Fitting a helical minibinder to a DUF2383 domain-containing protein

The site on this DUF2383 domain-containing protein from Bacillota poses a problem of mixed chemistry. Its helices display methionines, isoleucines and aromatic rings alongside acidic and basic side chains. Nonpolar groups gain from being covered, whereas charged groups pay a price for losing water, and a binder has to accommodate both. All the structures and binding outcomes described here come from computation, and none has been measured.

The target sequence is: MSKDTLELLKECNAGCKSATNSMEQVQAYVKDSQLRKIIEQYNKEHILIGDECHKILDKAGETEKDPSPMAKTFSWISTEIKMMINDDEKKIADIMVDGCNMGIKALSRYLNEYKEADKESRNLTKKLIRLEQDFMNDLLGYL

The starting minibinder, 73 residues long, is: GEEERRRRYRRLMDEAADLAFAIIADQDEALFERALPLIREIFYFGKAHRDDPDAVEQAVEKFRRDLAEARAQ

The binder meets the target with two helices and the loop between them. Each candidate is made from, and compared with, the best design so far, called the template.

The first candidate combines I24A in helix 1 with F32Y in helix 2. Binder I24 rests against target T73, F74 and M102, while binder F32 covers target P69, M70 and T73. Predicted affinity decreases sharply, and the model finds no reliable bound arrangement. Alanine probably leaves a gap, and the tyrosine hydroxyl may be hard to accommodate, but the two effects cannot be separated. The starting design remains the template.

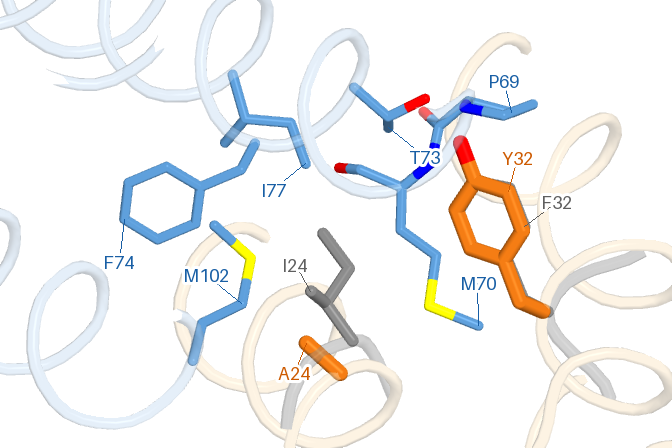
I24A and F32Y are laid onto the template's pose near target P69, M70, T73, F74 and M102, with old side chains in gray, new ones in orange and target residues in blue. The close-ups each come from a single predicted structure, whose polar contacts are dashed; the text follows the consensus of the predictions, so the two can differ.

Next comes L36E, at a helix 2 leucine that only grazes target T73. The substitution is predicted to be tolerated, with no advantage, and is not kept. Glutamate makes the same marginal contact, which suggests that this position is open enough for a charge to stay in water.

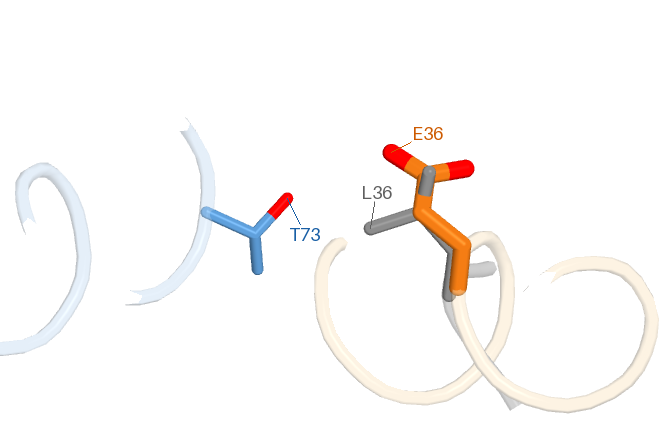
L36E is shown beside target T73.

R10H and L36F are then made together. Binder R10, in helix 1, lies against target I85, and L36 again has only its light contact with target T73. Predicted affinity is about the same, so the template stands. Histidine now meets target M84 and phenylalanine settles onto T73, while binder F43 loses its contact with target I81. Small gains and losses may be cancelling.

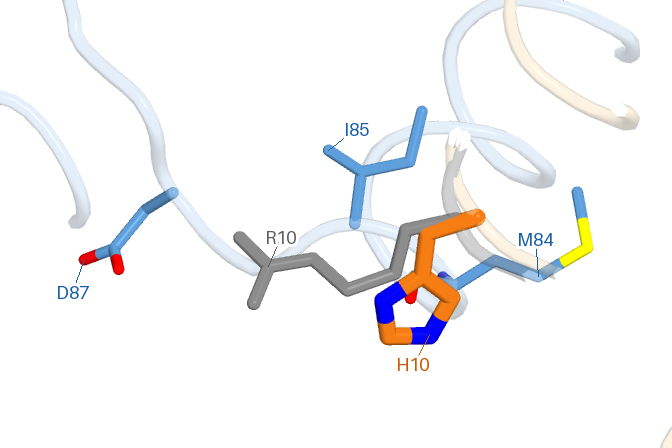
R10H is shown with target M84, I85 and D87.

D26E lengthens a helix 1 aspartate that brushes target K105 and R109. By the model, this candidate is about as likely to bind as the template, and it is set aside. The glutamate only skims R109, so the extra reach apparently produces no useful ion pair.

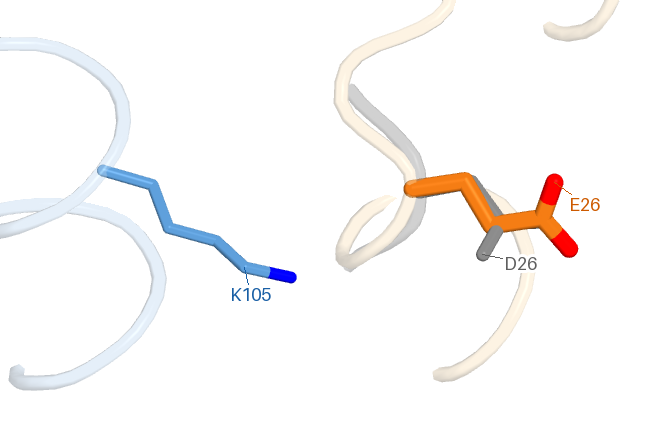
D26E is shown near target K105.

F21H alters a helix 1 ring that sits among target F74, I77 and I95. The candidate is expected to be a far weaker binder and is discarded. Its position on the target is too uncertain for new contacts to be assigned. Histidine is aromatic but smaller and much more polar than phenylalanine, and the likely difficulty is that these hydrocarbon neighbors offer its nitrogens no hydrogen bonds in exchange for the water they lose.

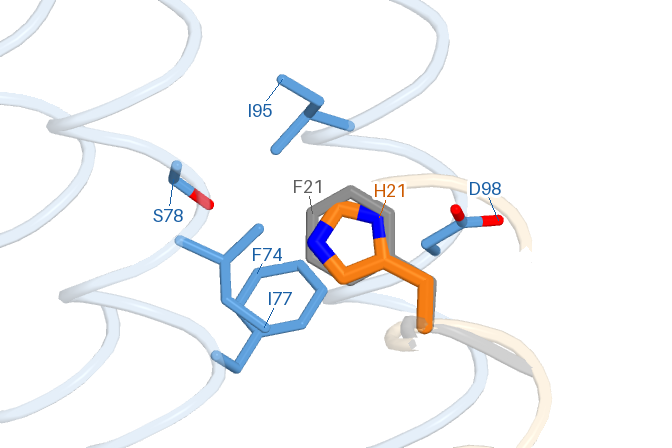
F21H is laid onto the template's pose among target F74, I77, S78, I95 and D98.

In R40T, the residue replaced is a helix 2 arginine at the fringe of target W76. Predicted affinity is essentially unchanged, and the template is retained. Threonine remains just as peripheral to W76, implying that neither the length nor the charge of arginine contributes much here.

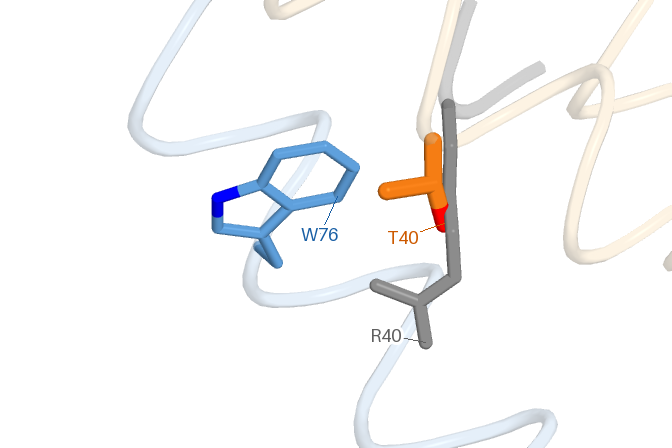
R40T is shown beside target W76.

The next candidate pairs L36F with F43H, both in helix 2. Binder L36 scarcely reaches target T73, whereas F43 lies across target W76, I77 and I81. The pair is predicted to be severely damaging and is dropped, with no dependable model of the complex. Because L36F is tolerated alongside R10H, suspicion falls on F43H, which would put a polar ring on a nonpolar surface, although this candidate does not isolate it.

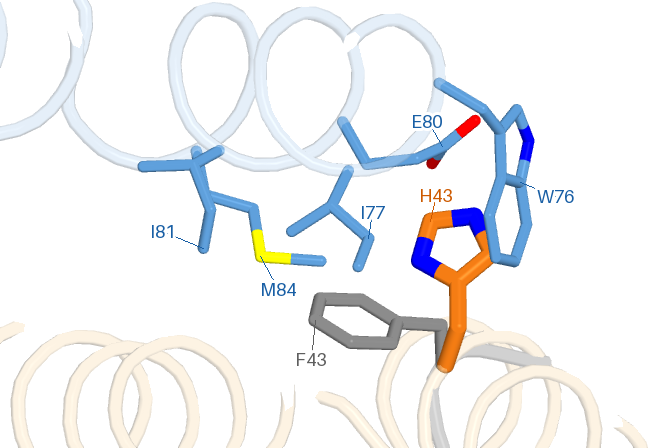
F43H is laid onto the template's pose with target W76, I77, E80, I81 and M84.

R10Y and F32M change the binder arginine next to target I85 and the binder ring over target P69, M70 and T73. Together they are predicted to destabilize the complex greatly, and neither is kept. No trustworthy placement emerges. A flexible methionine may be a poor replacement for a flat, rigid ring. Both candidates that alter F32 fare badly, but each carries a second substitution, and here the tyrosine could also be responsible.

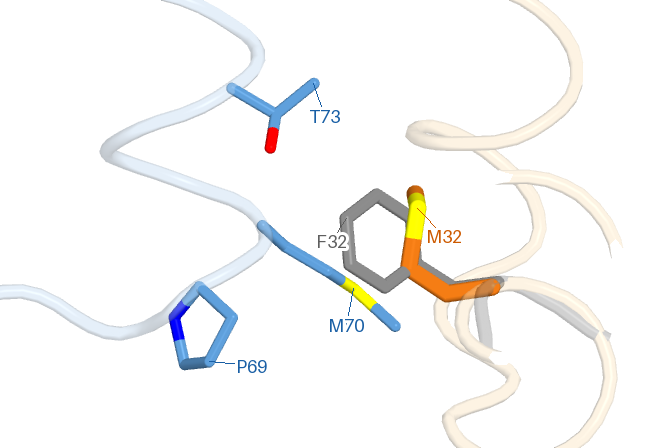
F32M is laid onto the template's pose against target P69, M70 and T73.

D14E adds a methylene group to a helix 1 aspartate that leans on target K91 and forms a salt bridge with it. Predicted affinity increases, and this candidate becomes the template. The glutamate gives up K91 and rests on target I85, although this brings it near the like charge of target D88. Elsewhere, binder Q27 in the loop gains a hydrogen bond to target R109. The added nonpolar contact and the hydrogen bond plausibly outweigh the salt bridge, since an exposed ion pair often contributes little in competition with water.

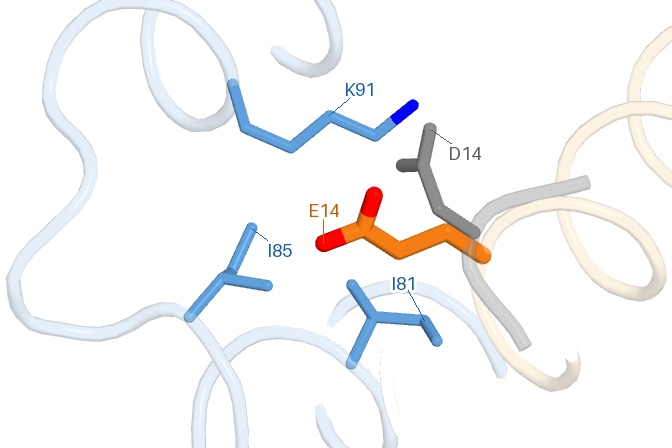
D14E is shown with target I81, I85 and K91.

On this new template, I39F and K47N are introduced in helix 2. Binder I39 contacts target I77, and binder K47 pairs with the charge of target E80. The candidate is expected to be a weaker binder and is not carried forward. Phenylalanine reaches both T73 and I77, and asparagine makes a hydrogen bond to E80. Binder R40 gains contact with target W76 as binder Y44 loses it, and binder R10 loses a salt bridge that it makes to target D87 in this template. The larger ring may shift the helix, or the neutral amide may hold E80 less well. In either case, touching more of the target does not ensure a better fit.

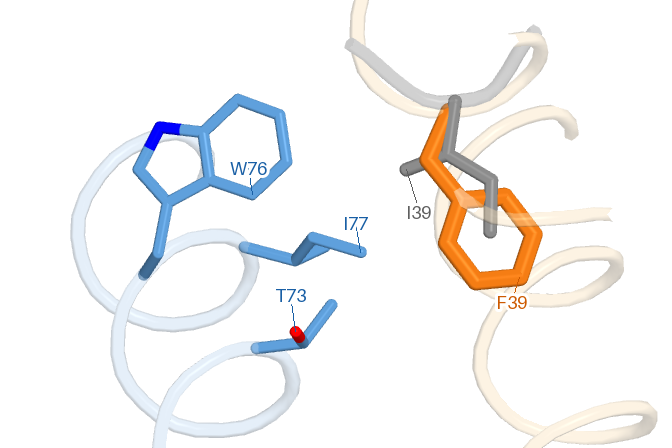
I39F is shown with target T73, W76 and I77.

R10K and R11E affect neighbors in helix 1. In the template, R10 lies on target M84 and forms salt bridges with target D87 and D88, while R11 has no persistent partner. The pair is predicted to be tolerated without benefit, and the template is unchanged. Lysine keeps the M84 contact but neither salt bridge, and E11 makes no lasting contact. Those salt bridges therefore seem to be worth little.

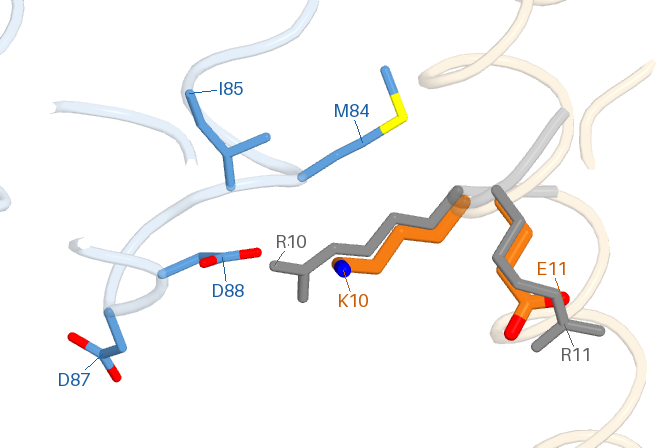
R10K and R11E are shown with target M84, I85, D87 and D88.

L36E is now made in the template carrying E14, where the leucine still only grazes target T73. Predicted affinity again holds level, and the substitution is left behind. The glutamate's contact with T73 is equally slight, supporting the view that position 36 lies at the margin of the interface.

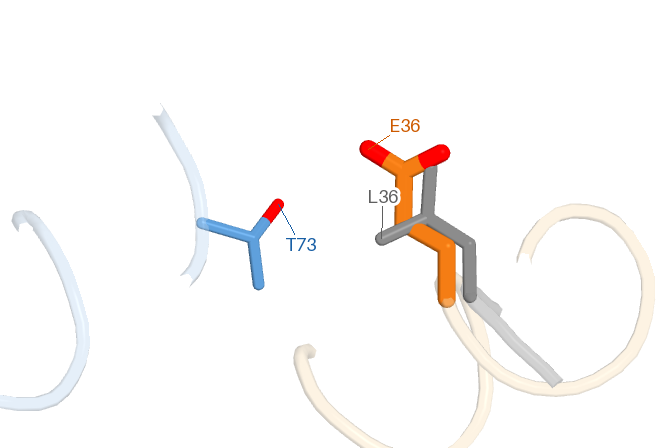
L36E is shown next to target T73.

F43V, made alone, replaces the helix 2 ring that in this template spans target W76, I77, E80 and I81. The candidate is far less likely to bind, by the model, and is rejected. It has no well-defined bound position. Valine is nonpolar but short, so hydrophobicity alone appears insufficient. Taken with the candidate containing F43H, this suggests that the position needs a side chain that is both large and nonpolar.

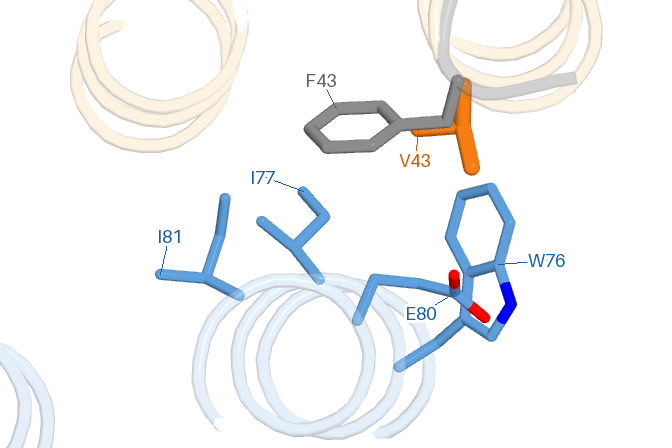
F43V is laid onto the template's pose with target W76, I77, E80 and I81.

Another candidate joins D26E to I39E. Binder D26 has no stable target contact in this template, and binder I39 sits against target I77. Predicted affinity falls steeply, the model cannot settle on a complex, and the template stays. Since D26E alone is neutral in the starting design, I39E is the probable cause. It would press a carboxylate against a hydrocarbon side chain. The same amino acid is tolerated at position 36, one helical turn away, which illustrates how much the cost of a charge can depend on its surroundings.

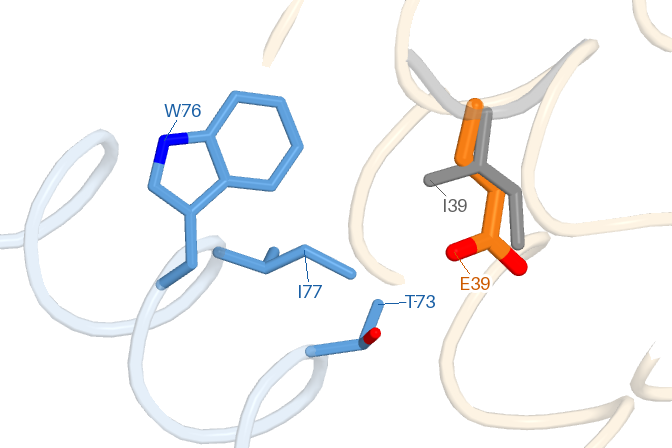
I39E is laid onto the template's pose near target T73, W76 and I77.

R10L puts a nonpolar side chain in place of the binder arginine that touches target M84 and pairs with target D87 and D88. It is predicted to destabilize the complex and is not adopted. Leucine preserves the M84 contact without the salt bridges. In addition, binder E14 leaves target I85, binder Q27 loses its hydrogen bond to target R109, and binder D18 approaches the like charge of target D98. The missing salt bridges are an unlikely full explanation, because the tolerated histidine and lysine candidates also lack them. A polar residue may better suit this acidic neighborhood, or the wider rearrangement may account for the loss.

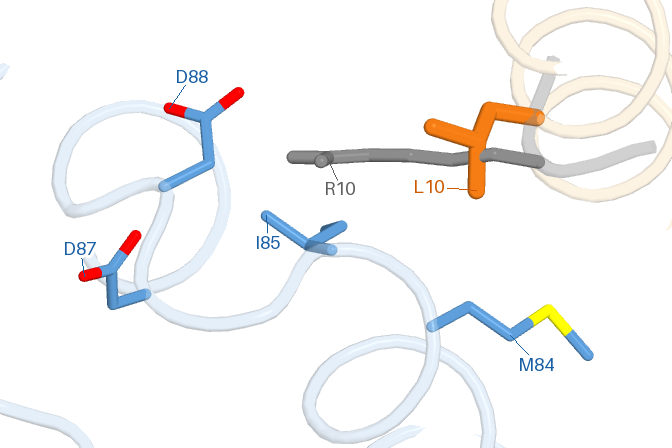
R10L is shown with target M84, I85, D87 and D88.

R11E is then combined with E14V in helix 1. Binder R11 has no regular contact with the target, while E14 rests on target I85, close to the negative charge of target D88. The candidate is expected to be a far stronger binder and becomes the template. Valine lies against target K91, and E11 still has no steady partner. The gain comes despite the loss of binder R10's salt bridges to target D87 and D88 and of binder Y44's contact with target W76. E14V is the likelier source, since R11E brings no benefit alongside R10K, though neither is tested alone. Valine removes a charge from beside an acidic patch and may pair well with the hydrocarbon portion of the lysine.

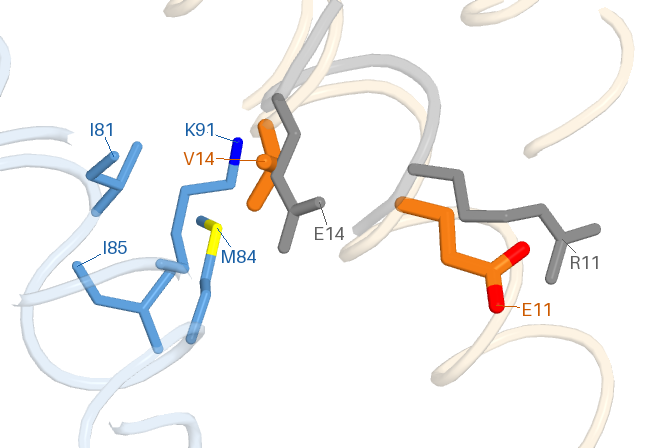
E14V and R11E are shown with target I81, M84, I85 and K91.

This last candidate is the best design overall. It differs from the start by R11E and D14V, its predicted affinity is much higher, and its interface is modelled with confidence.

Its sequence is: GEEERRRRYRELMVEAADLAFAIIADQDEALFERALPLIREIFYFGKAHRDDPDAVEQAVEKFRRDLAEARAQ

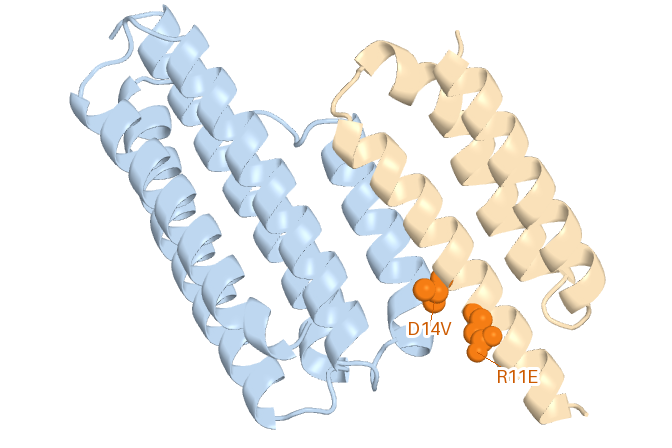
The whole final complex is shown with the target in pale blue, the binder in pale orange and the substituted side chains, E11 and V14, as orange spheres.

For this target, the predictions favor a binder that covers the nonpolar surface with well-fitted nonpolar side chains. The clearest cases are binder F21, against target F74, I77 and I95, and binder F43, against target W76, I77 and E80, where large hydrophobic rings are preferred. Paired substitutions argue, less directly, for keeping isoleucine at binder positions 24 and 39 and phenylalanine at 32. Binder Y9, M13 and A17 extend the modelled contact over target M84 and I81, but remain untested.

Around this center, the predictions favor valine over an acid at binder position 14 and a polar or basic residue over leucine at 10. The best design also retains the hydrogen bond from binder Q27 to target R109 and the salt bridge from binder K47 to target E80, while binder positions 26, 36 and 40 appear permissive. The changes to avoid, by the model, are shrinking the central side chains or giving them polar or charged groups, and a salt bridge at the edge need not be preserved for its own sake.